# A nanobody against mannose-6-phosphate isomerase

The surface that this nanobody covered on mannose-6-phosphate isomerase was made of strands, loops and helical segments, mostly near the target's N-terminus. It presented aromatic rings, threonines and exposed backbone, together with acidic and basic side chains.

Target sequence: MLIRDLKTATYFETTDGTFICELLHPHREEKDIKINFSIAHAILGPEESSHPHRIKSAGEIYFILEGKGLMHIDNQQALLEPGQLVYIPPGSMQFIKNVSAGELKFLCMVSPPWRKEDDEICLE

Starting nanobody sequence: QLQLVESGGGLVQAGGSMRLSCAASGSISGYTMGWHRQAPGKQRELVAAIGVERFHYDDSVKGRFTISRDNTKNTVYLQMNSLKVEDTAVYYCARRELEGDGDPYWGQGTQVTVSS

Co-folded model of the target and the binder:
């Protein structure tokens, strides 16, 4: 049985400025995992924003767990609250700003599974 | 290969303070550093992390613990205040890369024991 727990995860600050832990990546498991996406948990502190970036060849989903985020995708924006999901097309410029008083926490799901070479910072 | 050496652990009374240090044999600049702890019979759990720009604390230690770094000394610190018996654990220093997907480097740990 494969179980992952946020309490035992090792978080790191990404180049886009969020604290991330990887919960599942099918290509980094010892067992053959029949899932074609990766899942990470992401945290932004109050007034923090991810840096503009894109995933060139994979779609991404954010699902908000806690806090409120102002989501930006290309020239569009929307306020996201807990329980809401947003789809980010491959190649779109994206960033999210924490507009809540506490931490913004969300899941990031990337299909096909996230790869470092697919993720790039956009010039501001 | 990178080595991480924790120090500063020991016995302390509840309500007291203690400061842990983690000396790295190589550069920590640009890396996320963290403190984790393993209490008897439990898994190793996150305490705090410090990146290039930002930091994060587990809810159980917010307001009591402070993580800091000195990149010129390749050292990470954990200031622990208002210690509780439940803070008793082996504390481990860790280093991760910003964009890496490999396992963290871990120190050997330092015991912290909080007595009532």
């Amino acid at each position: 049985m494969l179980i992952r727990d946020l309490k035992t995860a090792t978080y790191f600050e990404t180049t886009d400025g969020t604290f991330i832990c990887e919960l599942l990546h099918p290509h980094r498991e010892e067992k053959d995992i029949k899932i074609n996406f990766s899942i990470a948990h992401a945290i932004l502190g109050p007034e923090e924003s991810s840096h503009p970036h894109r995933i060139k060849s994979a779609g991404e989903i954010y699902f908000i767990l806690e806090g409120k985020g102002l989501m930006h995708i290309d020239n569009q924006q929307a306020l996201l609250e807990p329980g809401q999901l947003v789809y980010i097309p491959p190649g779109s410029m994206q960033f999210i700003k924490n507009v809540s008083a506490g931490e913004l926490k969300f899941l990031c799901m990337v299909s096909p599974p996230w790869r470092k070479e697919d993720d790039e910072i956009c010039l501001e | 290969q990178l080595q991480l050496v924790e120090s500063g652990g020991g016995l302390v009374q509840a309500g007291g303070s203690m400061r842990l240090s983690c000396a790295a044999s190589g550069s920590i600049s640009g890396y996320t550093m963290g403190w984790h702890r393993q209490a008897p019979g439990k898994q190793r759990e996150l305490v705090a992390a410090i990146g290039v720009e930002r930091f994060h604390y587990d809810d159980s230690v917010k307001g009591r613990f402070t993580i800091s770094r000195d990149n010129t000394k390749n050292t990470v610190y954990l200031q622990m205040n208002s210690l509780k018996v439940e803070d008793t654990a082996v504390y481990y220093c860790a280093r991760r890369e910003l964009e890496g997907d490999g396992d963290p480097y871990w120190g050997q740990g330092t015991q912290v024991t909080v007595s009532s």

All structures were computer models, and all effects on binding were predicted from them rather than measured. Residues are numbered sequentially along each chain, not by an antibody scheme. Each mutation was made on, and compared with, the working design, meaning the best one so far.

## Val52 to Ser

Binder Val52, in CDR2, hydrogen-bonded to target Glu13 through its backbone. With serine there, predicted binding was unchanged. The bond persisted, as suits a contact that needs no particular side chain.

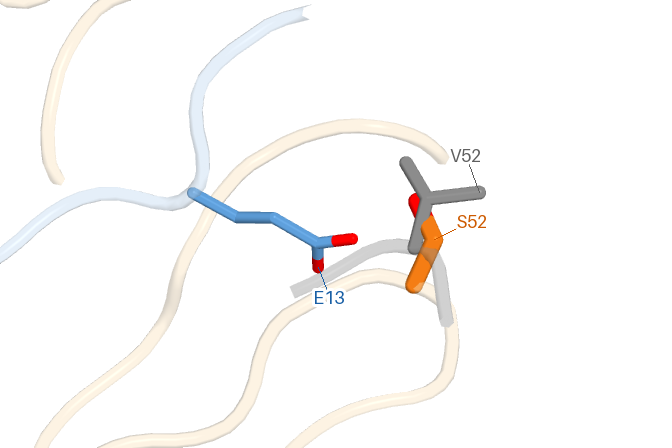
Val52 to Ser beside target Glu13, with the old side chain gray, the new one orange and target residues blue. These views use one predicted model apiece and draw its polar contacts as dashes; the discussion ignores those that don't recur across predictions.

## Ile50 to Leu

Binder Ile50, also in CDR2, only grazed target Phe19. The leucine design was expected to bind about as well. Leucine stayed equally peripheral, and a new contact between binder Ala49 and Phe19 brought no evident benefit.

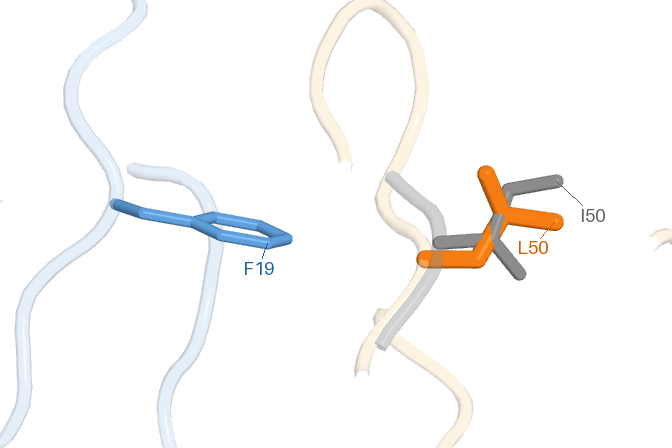
Ile50 to Leu, with target Phe19.

## Glu53 to Asp

The backbone of binder Glu53 bonded to target Glu13, while their negative charges lay close together. Shortening it to aspartate left the modelled interaction much the same. Both the bond and the like-charge pairing remained.

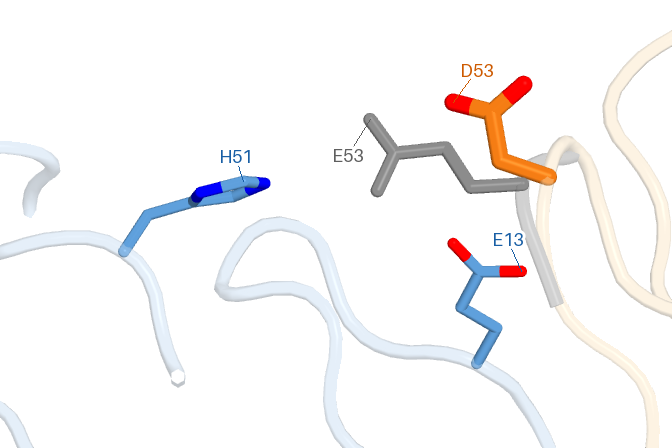
Glu53 to Asp, with target Glu13 and His51.

## Arg54 to Lys

Binder Arg54 in CDR2 lay against target Glu13, Gly17, Phe19 and Glu48. It hydrogen-bonded to Glu13 and the backbones of Gly17 and Ser49, and formed a salt bridge with Glu48. Lysine left predicted binding unchanged. It lost the Ser49 bond and the bridge but kept the rest, suggesting that those two links were dispensable.

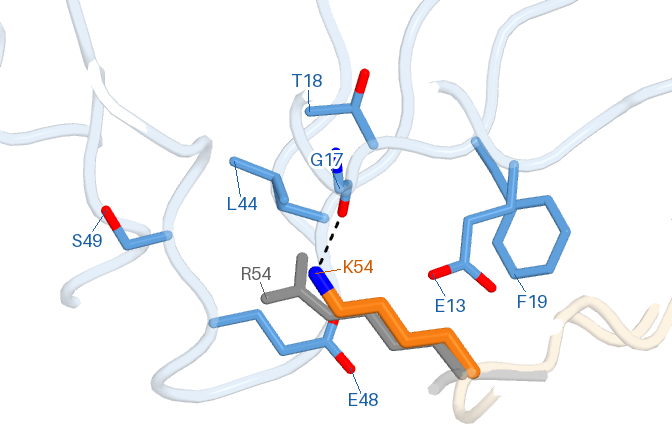
Arg54 to Lys among target Glu13, Gly17, Phe19, Glu48 and Ser49.

## Glu99 to Asp

In CDR3, binder Glu99 made a hydrogen bond to target Thr15 and a salt bridge to Lys116. Aspartate improved predicted binding, and this became the working design. The shorter acid kept the bridge and gave up Thr15. Elsewhere, binder Ala49 met target Phe19 and binder Asp101 eased away from target Arg28. The loop may have fitted more comfortably, though the contacts gave no clear explanation.

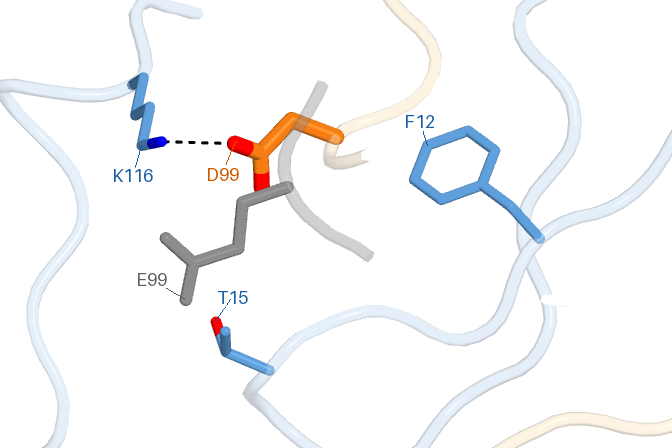
Glu99 to Asp, with target Phe12, Thr15 and Lys116.

## Asp101 to Lys

Binder Asp101 in CDR3 now made only marginal contact with target Arg28. Reversing its charge with lysine made the modelled interaction neither stronger nor weaker. Lysine rested against Arg28, and binder Asp99 gained contacts with target Arg28 and Trp114. The loss of the salt bridges to target Glu48 and Lys116 may have offset these gains.

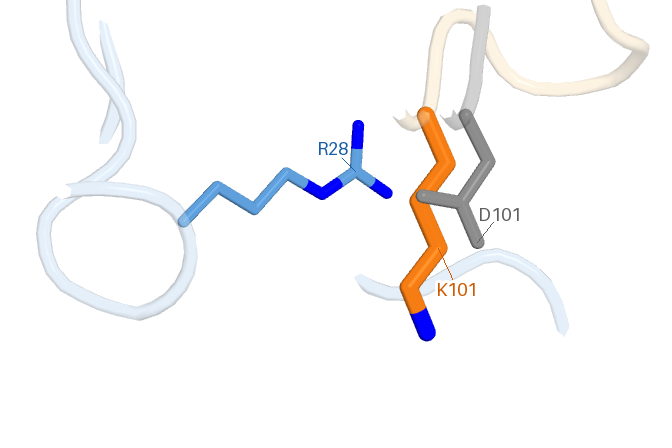
Asp101 to Lys, with target Arg28.

## Arg54 to Tyr

Tyrosine replaced binder Arg54, which linked target Gly17, Ser49 and Glu48. Predicted binding was sharply reduced. The nanobody could not be placed reliably, perhaps because a rigid, uncharged ring could not follow arginine's path to the target backbone.

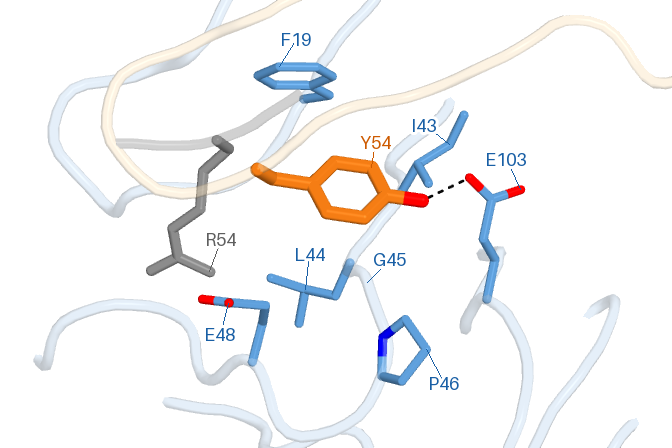
Arg54 to Tyr, with target Phe19, Ile43, Glu48 and Glu103.

## Phe55 to Thr

Binder Phe55 in CDR2 lay at the fringe of target Phe19. Threonine was expected to give an equally strong binder. Its contact was just as slight, implying that the binder's ring added little.

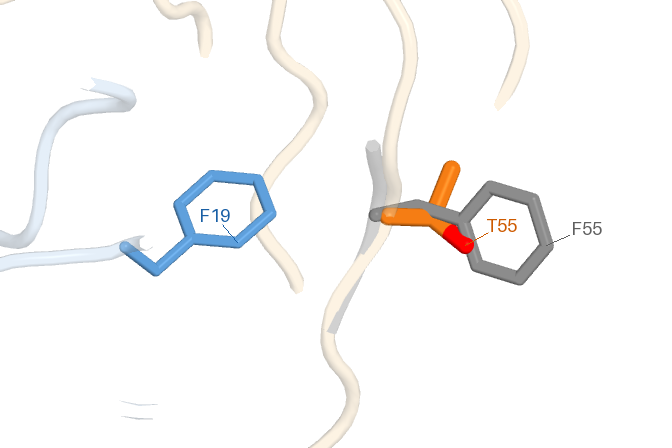
Phe55 to Thr, with target Phe19.

## Arg54 to Leu

Binder Arg54 combined packing around target Phe19 with polar links to Gly17, Ser49 and Glu48. With leucine, the modelled interaction got weaker. Leucine preserved the packing and the backbone bond to Glu13, and also touched target Thr18, but made none of the side-chain polar links. Nonpolar contact alone was apparently not enough.

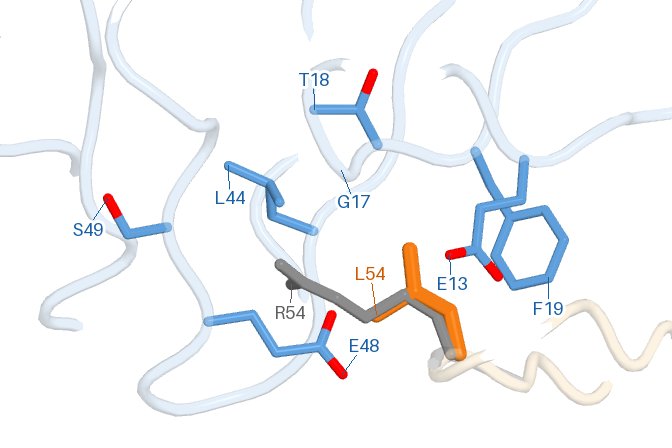
Arg54 to Leu among target Glu13, Gly17, Thr18, Phe19 and Glu48.

## Gly51 to Arg

Binder Gly51 in CDR2 lightly brushed target Glu13 and Phe19. The arginine design was expected to be a far weaker binder. No dependable binding arrangement emerged. A large side chain may have lacked room, or the loop may have needed glycine's backbone freedom.

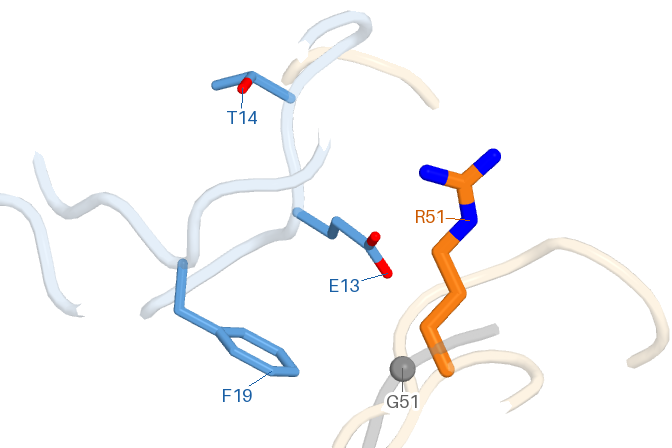
Gly51 to Arg, with target Glu13, Thr14 and Phe19.

## Thr32 to Val

In CDR1, binder Thr32 touched target Phe12 and hydrogen-bonded to the backbone of Glu13. Valine greatly reduced predicted binding. It contacted Phe12, Glu13 and Phe19, and binder Arg54 gained a salt bridge to Glu13, but the hydrogen bonds from binder positions 32 and 53 disappeared. Valine has nearly threonine's shape, so the missing hydroxyl was the likely cause.

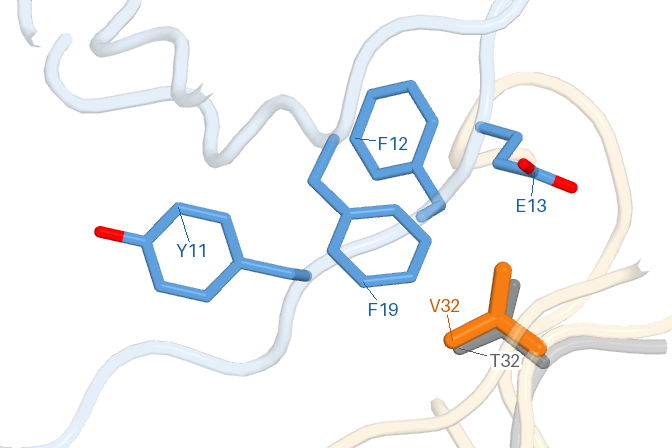
Thr32 to Val, with target Tyr11, Phe12, Glu13 and Phe19.

## Ile50 to Leu alongside Asp99

Binder Ile50, still scarcely reaching target Phe19, was changed to leucine in the design carrying Asp99. Predicted binding held steady. The contacts did too, suggesting that side-chain branching mattered little here.

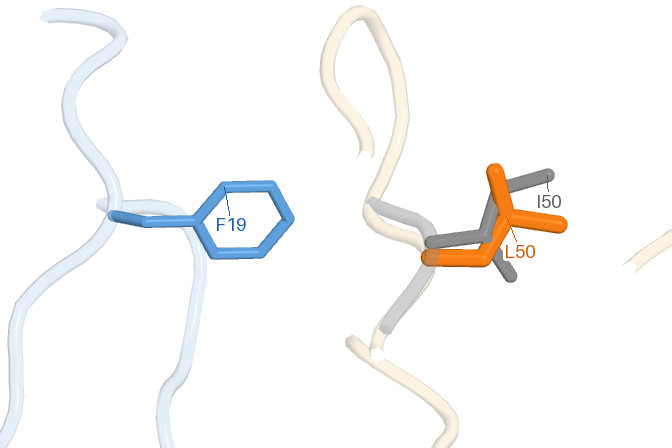
Ile50 to Leu near target Phe19.

## Arg96 to Ile

Binder Arg96 in CDR3 lay across target Thr10 and Phe12, hydrogen-bonding to both the side chain and the backbone of Thr10. The modelled interaction got stronger with isoleucine, which joined Asp99 in the working design.

Isoleucine touched both residues without those bonds. Further along the loop, Asp99 gained a backbone hydrogen bond to target Arg28 and contact with Trp114, and Asp101 settled against Arg28. Binder Arg54 lost its bridge to target Glu48. A compact hydrophobic group probably suited the phenyl ring and threonine methyl, although the loop's other new contacts may have contributed.

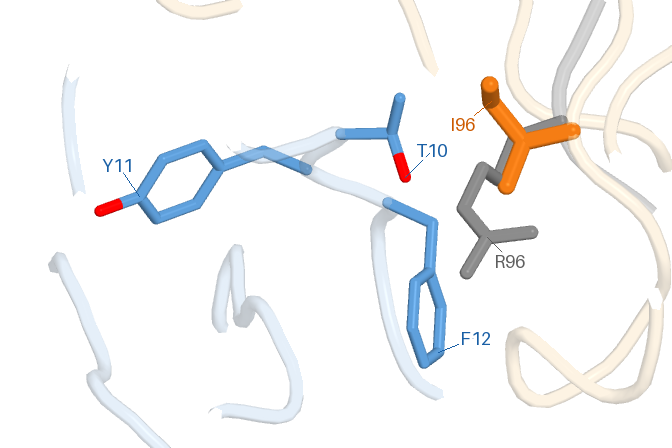
Arg96 to Ile, with target Thr10, Tyr11 and Phe12.

## Asp99 to Ser

Binder Asp99 now engaged target Arg28, Trp114 and Lys116. Predicted binding was reduced when it became serine. Serine hardly reached these residues, and binder Asp101 loosened from Arg28, although the bridge to target Glu48 returned. This basic patch seemed to prefer a short acid to a small neutral group.

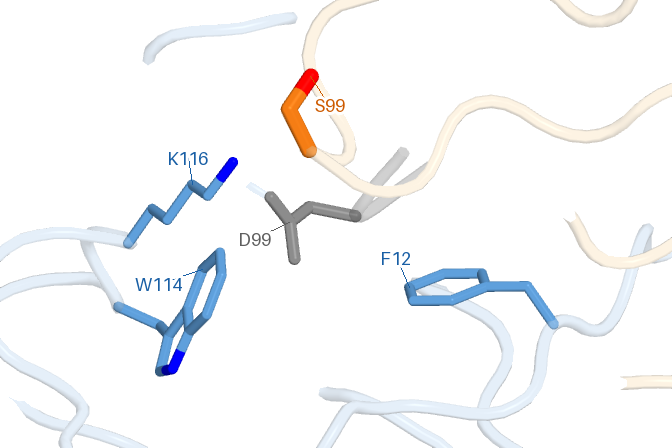
Asp99 to Ser, with target Phe12, Trp114 and Lys116.

## Phe55 to Tyr

Tyrosine added a hydroxyl to binder Phe55, at the edge of target Phe19. Expected binding strength stayed about level. The local contact remained faint, and a new salt bridge from binder Asp58 to target Lys7 gave no apparent advantage.

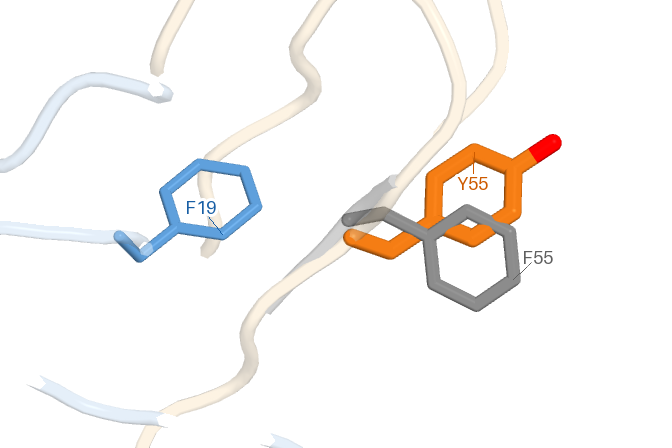
Phe55 to Tyr, with target Phe19.

## Ile50 to Val

Binder Ile50, in glancing contact with target Phe19, was trimmed to valine. The modelled interaction was essentially unaffected. Valine skimmed the same ring, so the deleted carbon probably did little at the interface.

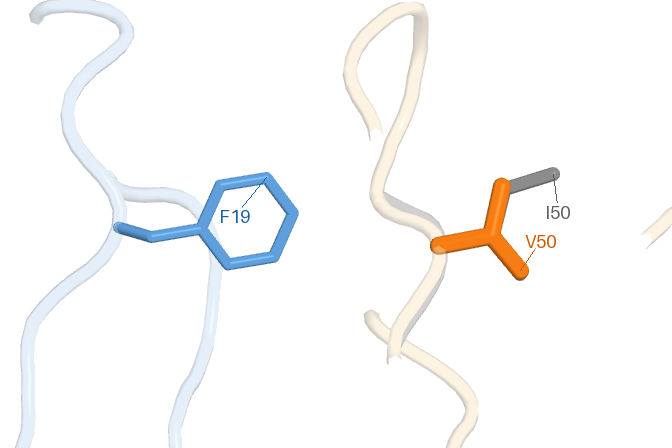
Ile50 to Val, with target Phe19.

## Thr32 to Val alongside Ile96 and Asp99

Binder Thr32 still met target Phe12 and bonded to the Glu13 backbone. With valine in this setting, the modelled interaction got much weaker. Broader packing again came with the loss of the hydrogen bonds from binder positions 32 and 53 to Glu13, reinforcing the case for the hydroxyl.

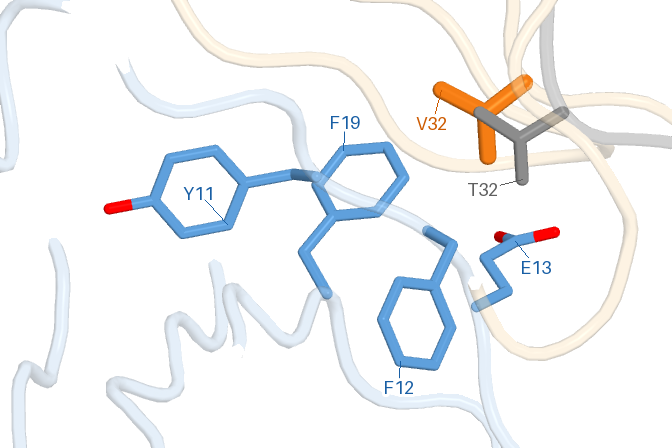
Thr32 to Val near target Tyr11, Phe12, Glu13 and Phe19.

## Phe55 to Ile

Binder Phe55 had little contact with the target beyond brushing Phe19. The isoleucine design was expected to be a stronger binder and became the working design. Isoleucine touched Phe19 just as lightly, so the contacts did not explain why it fared better than threonine or tyrosine had.

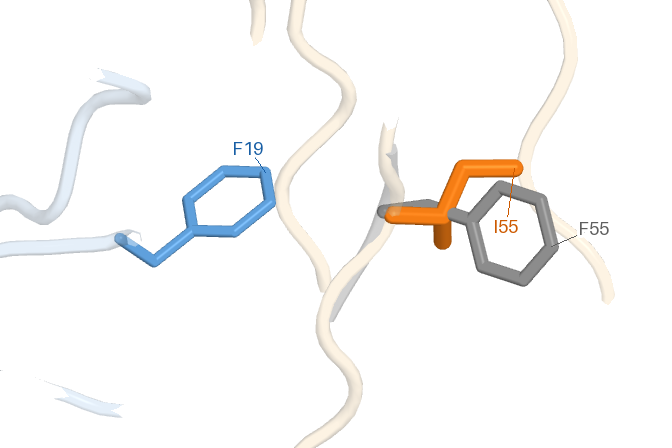
Phe55 to Ile, with target Phe19.

## Thr32 to Arg

Arginine replaced binder Thr32, beside target Phe12 and the Glu13 backbone. Predicted binding fell steeply. Modelling yielded no trustworthy complex, plausibly because the long side chain could not fit where threonine approached the strand so closely.

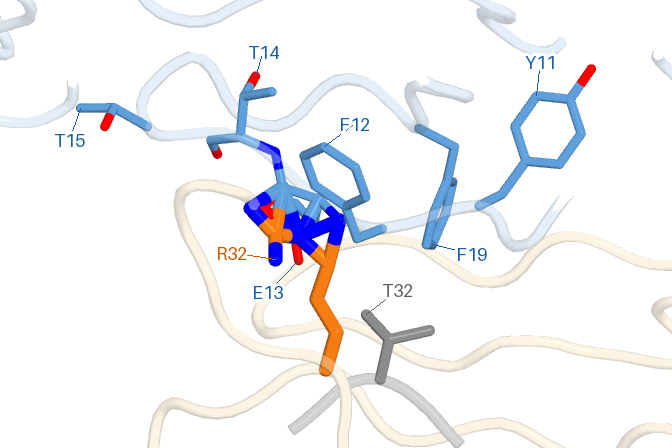
Thr32 to Arg, with target Phe12, Glu13, Thr14 and Phe19.

## The resulting design

The best design carried Phe55 to Ile, Arg96 to Ile and Glu99 to Asp. Its interface was modelled with confidence, and it was expected to be a far stronger binder than the starting nanobody.

Final sequence: QLQLVESGGGLVQAGGSMRLSCAASGSISGYTMGWHRQAPGKQRELVAAIGVERIHYDDSVKGRFTISRDNTKNTVYLQMNSLKVEDTAVYYCARIELDGDGDPYWGQGTQVTVSS

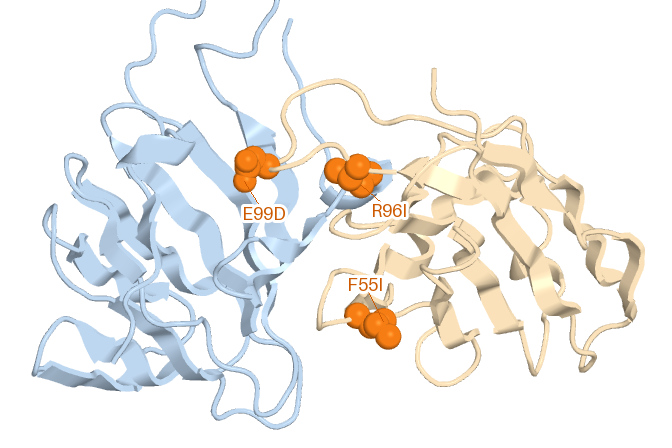
The final complex, with the target pale blue, the binder pale orange and the mutated side chains as orange spheres.

## What this target wants from a binder

The predictions favored two polar anchors on the target's backbone. Binder position 32 was best left as threonine, with its hydroxyl bonded to Glu13. Position 54 called for a long, positive hydrogen-bond donor, arginine or lysine, that could reach Gly17.

In CDR3, they favored hydrophobic isoleucine at 96, against target Thr10 and Phe12, and a short acid at 99, near target Arg28, Trp114 and Lys116. Isoleucine was also preferred at binder position 55, for unclear reasons, while positions 50, 52, 53 and 101 tolerated the mutations tried.

The predictions argued against arginine at binder positions 32 and 51, leucine or tyrosine at 54, and serine at 99. They also strongly disfavored valine at 32, where added packing did not make up for lost hydrogen bonds.